The target is a DUF3263 domain-containing protein from Microbacteriaceae.

Target sequence: MHVAQPSAKAAHDDLTELEAALLEFEELHPAHSLAKADALRDRFGMSPARYYQTLGILIESSAALRAHPLLVGRLRRTRDERRLRRRGDGSRATQ

Starting minibinder: MEEEEEESIERIIEALENIEEKANFIVKGNGRFLTPFERAQFIELLTNILRELLRQNSGDDEDLIDLIEEFIDFLEDVAEEFRRRFRRRR

Backbone model:
């Protein structure tokens, strides 16, 4: 009877090592800068465009939210704010 | 053989990489002929190209639009850092 096995497979770790490293990198380098772009190329072989495309997919992952809840929450909020601006004033319910 | 991949996104990524390369060139290398103000202006021109790209894709996938807007924010932050540094010299 094989119990308890790892939820590791299920709960995942679906973050690959690369994905986990990218999230940790974003925690260390949240601001846009050319130095960040240089570090992305040096450490991951990624352009910033590829990085942000990958990050945008990654923050929708349940595994990313579970592993980095505050970061993912903040990144989703930034994206949501952009989307609200795109739709005009975004009628928030702050009345 | 060229389909439209979903991969409008791949075309957009290539365009963004090209633009980032130009921004990097302006900041690090041959931007030496330019005043700090002119460097910021070139970066802002690149940002305007991105805004046009955004308009051309405004009915597209939200993820694609999010990516282009992230890049606009990236270049605006770079331009503002540049302006701030050179204004402070006075």
């Amino acid at each position: 009877m094989h119990v308890a096995q790892p939820s590791a497979k299920a709960a995942h770790d679906d973050l690959t090592e690369l994905e986990a490293a990218l999230l940790e990198f974003e925690e260390l380098h949240p601001a846009h800068s050319l130095a960040k772009a240089d570090a992305l190329r040096d450490r991951f072989g990624m352009s910033p465009a590829r990085y942000y495309q990958t990050l945008g997919i990654l923050i929708e992952s349940s595994a990313a939210l579970r592993a980095h809840p505050l970061l993912v929450g903040r990144l989703r909020r930034t994206r949501d704010e952009r989307r609200l601006r795109r739709r005009g004033d975004g009628s928030r319910a702050t009345q | 053989m060229e389909e439209e991949e979903e991969e409008s996104i791949e075309r957009i990524i290539e365009a963004l990489e090209n633009i980032e390369e130009k921004a990097n060139f302006i900041v690090k290398g041959n931007g030496r002929f330019l005043t700090p103000f002119e460097r910021a202006q070139f970066i802002e021109l690149l940002t305007n190209i991105l805004r046009e790209l955004l308009r051309q894709n405004s009915g597209d996938d939200e993820d694609l639009i999010d990516l282009i807007e992230e890049f606009i924010d990236f270049l605006e932050d770079v331009a503002e850092e540049f302006r701030r540094r050179f204004r402070r010299r006075r």

All structures and binding effects here are computed, not measured.

Round 1 tries R32E, reversing the charge of a binder loop residue that makes no lasting contact with the target. Predicted binding is essentially unchanged. The glutamate also stays clear of the interface, which probably explains the tolerance. The starting design remains the incumbent, the best so far, on which each round builds.

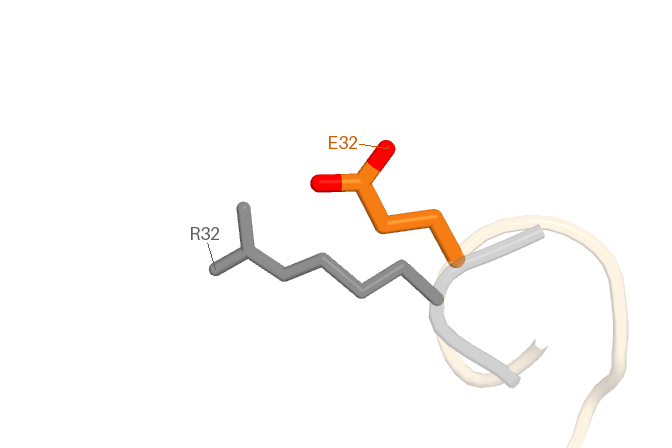
R32E has no target residue near enough to draw; close-ups show old side chains in gray, new ones in orange and target residues in blue. These views use one predicted model apiece and draw its polar contacts as dashes; the text counts only contacts that most of the models share.

Round 2 tests R32E+D77A, pairing the loop mutation with one in helix 3, where D77 lies against the target's H32 and hydrogen-bonds to it. The pair is expected neither to help nor to hurt, and is dropped. Alanine still touches the histidine, now joined by binder E70, so the lost hydrogen bond seems dispensable.

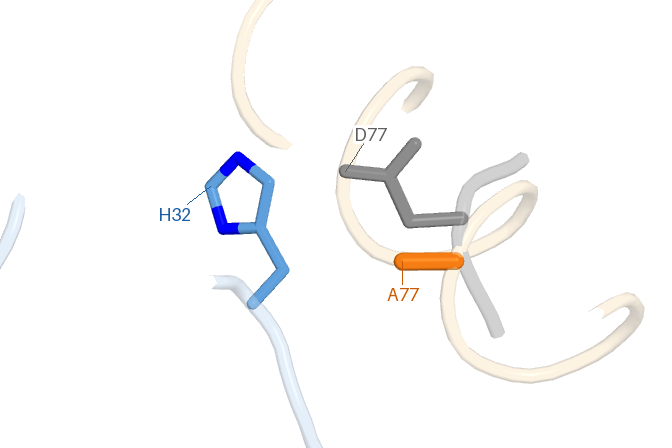
D77A with the target's H32.

Round 3 makes E17P in helix 1, replacing a glutamate that touches and hydrogen-bonds to target S47. This is predicted to weaken binding. Proline loses the serine, binder E10 and I13 lose target R50, and I13 also leaves target Q53. Lacking a backbone NH, proline probably distorts the helix, which would explain why its neighbors suffer too.

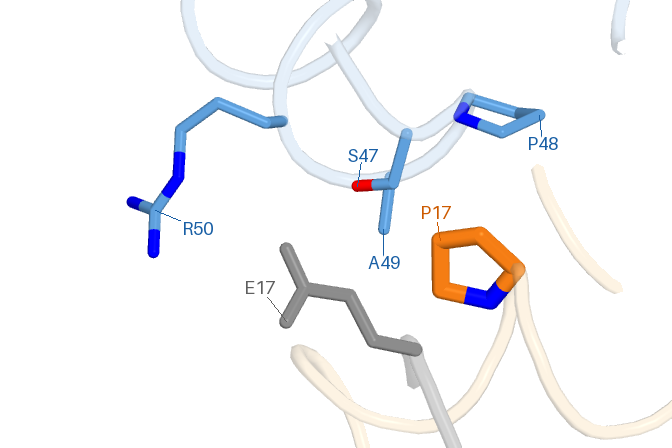
E17P with target S47, P48, A49 and R50.

In round 4, L16M changes a helix 1 leucine that rests on target A49. Affinity is expected to stay level. Methionine covers the same alanine, apparently an equivalent nonpolar partner, and binder E17 gains a salt bridge to target R50. The incumbent keeps its leucine.

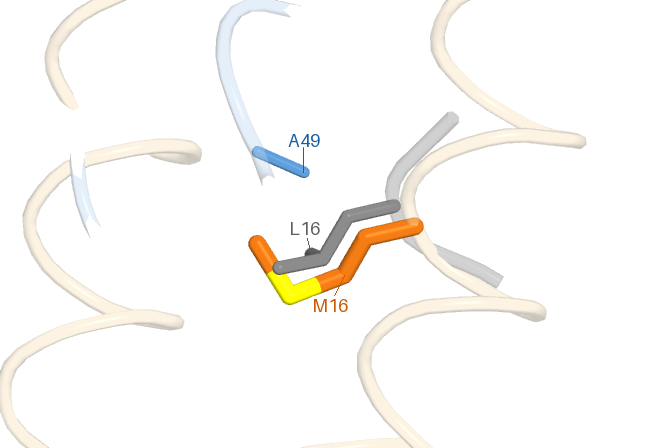
L16M beside target A49.

Round 5 takes D77A alone, again removing the hydrogen-bond partner of target H32. There is no predicted gain or loss, and the mutation is set aside. Alanine and binder E70 lie against the histidine as before, supporting the view that this aspartate contributes little overall.

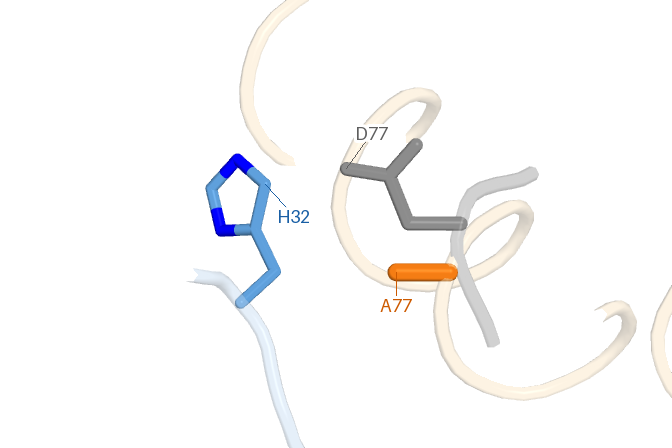
D77A and target H32.

Round 6 combines E62D+D77A. Besides the D77 contact with target H32, this alters a helix 3 glutamate that leans on target R83 and forms a salt bridge with it. Predicted affinity holds steady, so the incumbent stands. D62 still touches R83 but pairs its charge with target R86 and R87. With several arginines nearby, a shorter acid can apparently find other partners.

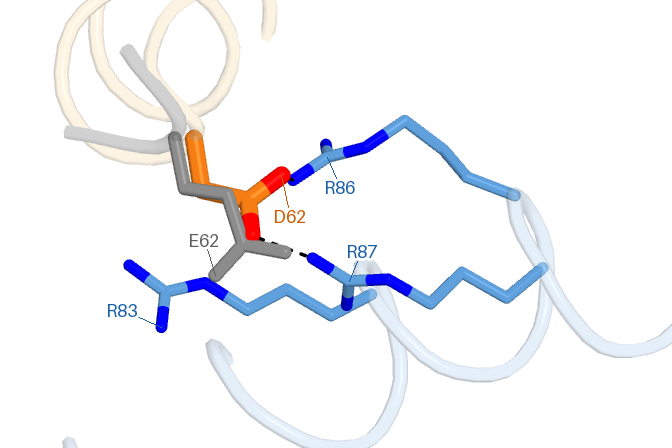
E62D among target R83, R86 and R87.

Round 7 shortens two acids with E17D+E70D. Binder E17 contacts target S47, while E70, in helix 3, hydrogen-bonds to target H32, touches Y52 and R82, and forms a salt bridge with the latter. The result is a predicted loss. D17 retains its hydrogen bond but less of its packing. D70 keeps Y52 and the salt bridge, yet both it and binder D77 lose their hydrogen bonds to H32. Reduced reach is a plausible cause, though neither mutation can be singled out.

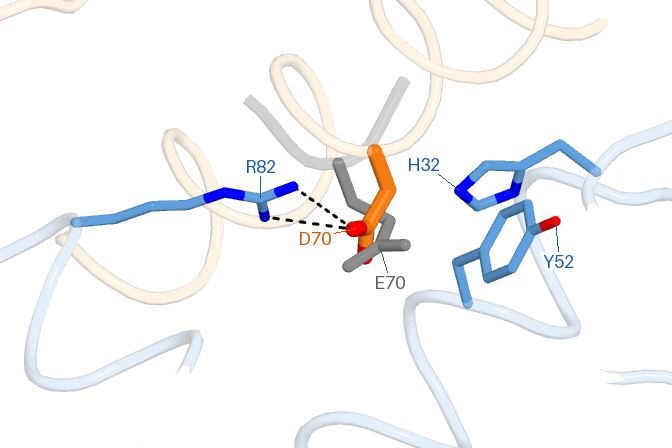
E70D with target H32, Y52 and R82.

Round 8 introduces E10Q+L67M. In helix 1, E10 forms a salt bridge with target R50; in helix 3, L67 sits against target Y52 and Q53. Together the mutations are expected to reduce affinity. Methionine preserves the leucine's contacts, whereas neutral Q10 lets go of R50, as does binder I13. The missing charge is a reasonable suspect, but binder E17 picks up a salt bridge to R50, and neither mutation is tested alone.

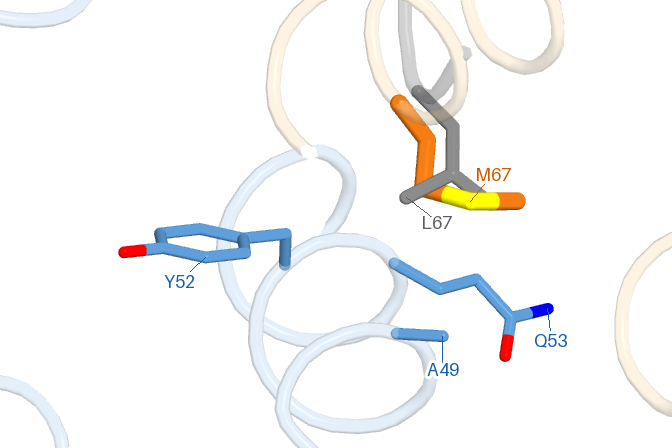
L67M with target A49, Y52 and Q53.

Round 9 brings E70L+F74Y to helix 3. E70 engages target H32, Y52 and R82, and F74 lies across target H32 and S33. Binding is predicted to be about the same, and neither mutation is kept. L70 holds only Y52, while Y74 extends to target L34 and hydrogen-bonds to its backbone. The tyrosine's new contacts may offset those the glutamate gives up.

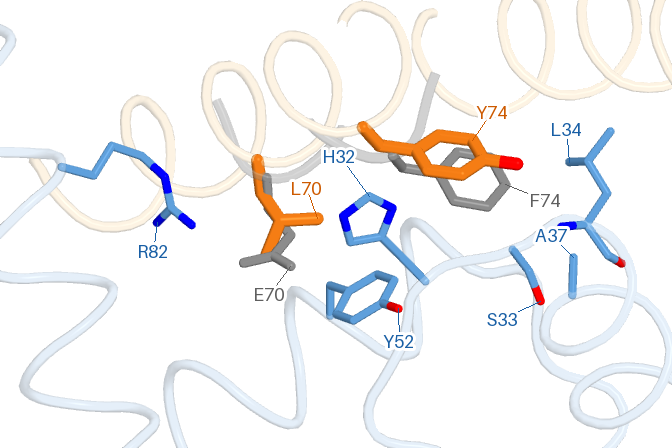
E70L+F74Y with target H32, S33, L34, Y52 and R82.

In round 10, D66Y replaces a helix 3 aspartate that forms salt bridges with target R79, R83 and R86. The change is predicted to diminish binding. Tyrosine reaches target G56, I59 and R79, but the salt bridges vanish, along with that between binder D63 and target R83. Nonpolar contact seems a poor exchange for an acid amid so much positive charge.

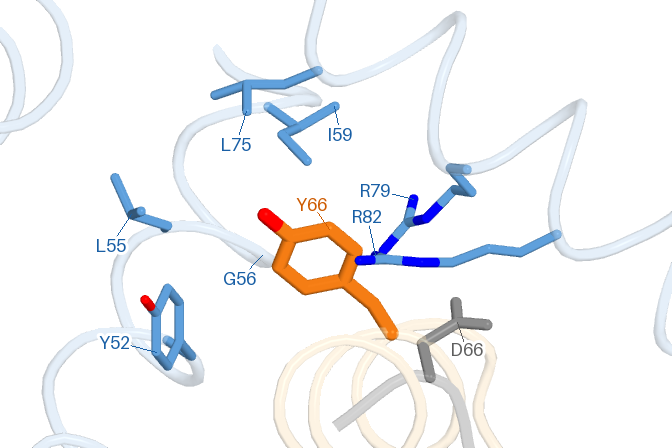
D66Y with nearby target residues, including G56, I59 and R79.

Round 11 enlarges two helix 3 residues with L75Y+V78I. L75 has no persistent target partner, and V78 touches target L34. The pair is expected to enhance affinity and becomes the incumbent. Y75 remains off the interface and I78 still meets L34, while binder D66 settles against target R83 and F74 against target Y52. Isoleucine may fit the leucine more snugly, or tyrosine may adjust how the helix sits; the pair shares the credit.

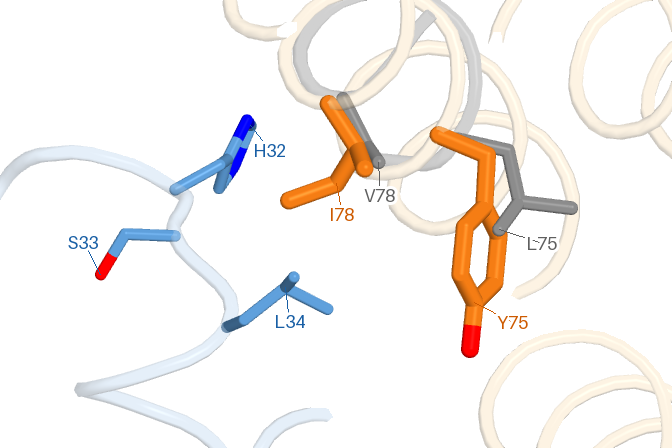
L75Y+V78I with target H32, S33 and L34.

Round 12 adds D77L to that design, replacing the aspartate hydrogen-bonded to target H32. It is predicted to strengthen binding and is carried forward. Leucine itself makes no lasting target contact. Instead, binder F71 gains target H32 and Y52, and F74 trades Y52 for S33, while D66 and E70 loosen their packing against target arginines. The benefit may be indirect, through reseating these aromatic rings. Losing the acid is unlikely to be the whole story, since alanine made no predicted difference in the starting design.

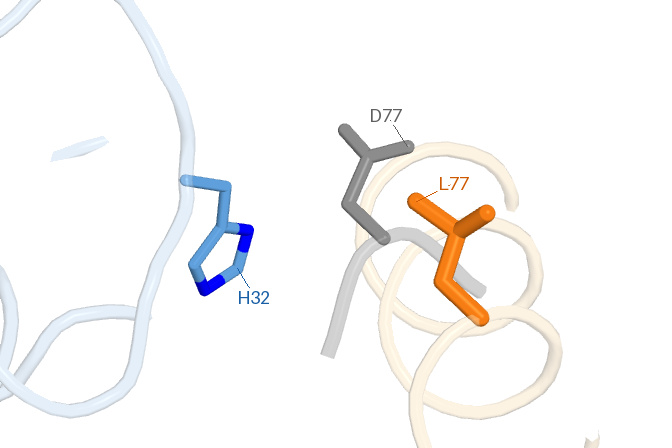
D77L near target H32.

Round 13 tries I65L, swapping a helix 3 isoleucine that lies against target R86 for its isomer. A large predicted loss follows, and the mutation is discarded. Leucine touches the same arginine and no other contact changes, so the contacts leave this result unexplained.

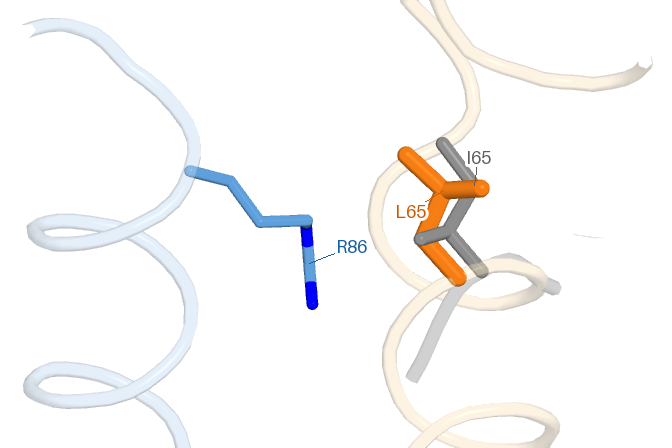
I65L beside target R86.

Round 14 makes E62L. In the incumbent, E62 rests on target R83 and forms salt bridges with R83 and R86. This mutation is expected to hurt badly. Leucine keeps the packing but cannot pair with either charge, and binder F71 loses target H32. Given that aspartate was tolerated here earlier, negative charge appears to matter more than length.

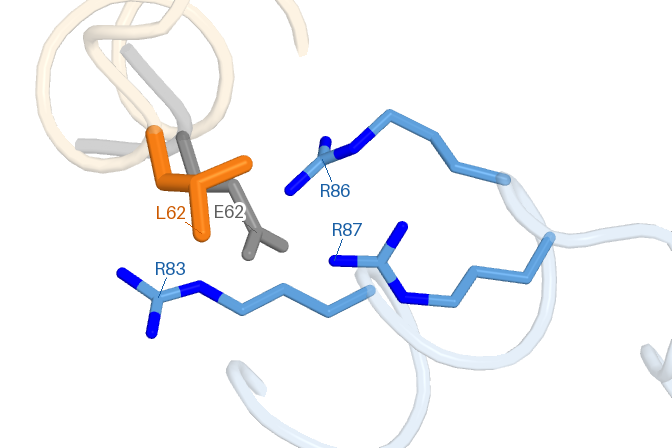
E62L with target R83, R86 and R87.

Round 15 tests L16I, again at the binder's contact with target A49. Predicted affinity hardly moves, and the incumbent stays. Isoleucine maintains the contact, while binder E20 exchanges its salt bridge to target R41 for a hydrogen bond to the A49 backbone. As with methionine, a similarly sized nonpolar side chain seems sufficient.

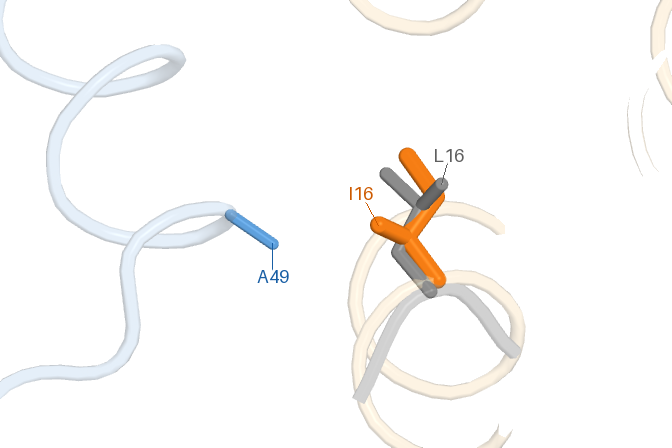
L16I beside target A49.

Round 16 combines K28R+I65L. K28, in helix 1, forms a salt bridge with target D38, and I65 touches target R86. No clear change in binding is predicted, so the pair is not adopted. Both contacts survive, and R28 adds a hydrogen bond to the backbone of target L34. Binder E62 gains a backbone hydrogen bond to R86 but loses its salt bridge to R83, and I78 leaves L34. Because I65L alone brought a large predicted loss, arginine may be compensating, although it is never tried by itself.

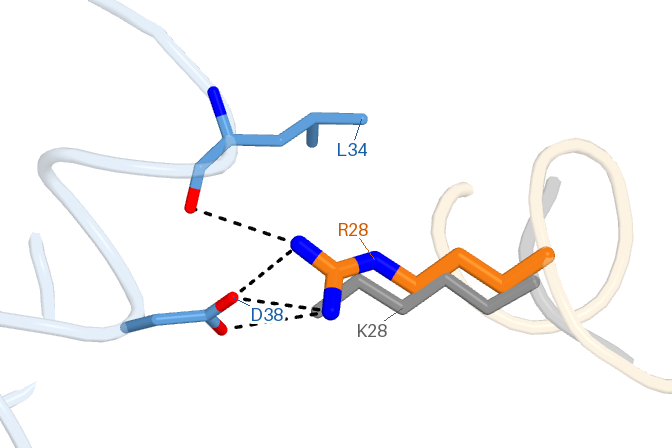
K28R with target L34 and D38.

The best design overall comes from round 12 and carries L75Y+D77L+V78I, a large predicted gain over the start, with a confidently modelled interface.

Final sequence: MEEEEEESIERIIEALENIEEKANFIVKGNGRFLTPFERAQFIELLTNILRELLRQNSGDDEDLIDLIEEFIDFYELIAEEFRRRFRRRR

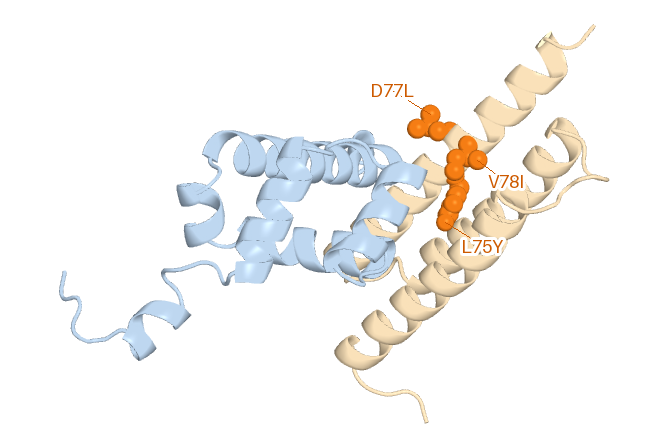
The final complex, with the target in pale blue, the binder in pale orange and side chains that differ from the start as orange spheres.

The predictions favor a binder that meets the target's R82, R83 and R86 with acids along helix 3, at positions 62, 63, 66, 69, 70 and 73. The evidence is clearest at 62 and 66, where replacing the acid with leucine or tyrosine, respectively, is predicted to weaken binding. Next to this charged patch, they favor nonpolar and aromatic side chains: binder L67, F71, F74 and I78 cover target Y52 and the H32 to L34 stretch. Y75 with I78, and then L77, bring the predicted gains, even though neither Y75 nor L77 holds a target contact.

On helix 1, the favored design keeps glutamates at 10, 17 and 20, facing target R50, S47 and R41, a medium-sized nonpolar residue at 16 over target A49, and a positive charge at 28 for target D38. The predictions argue against proline at 17, shortening E17 and E70 together, combining E10Q with L67M, and making I65L on its own.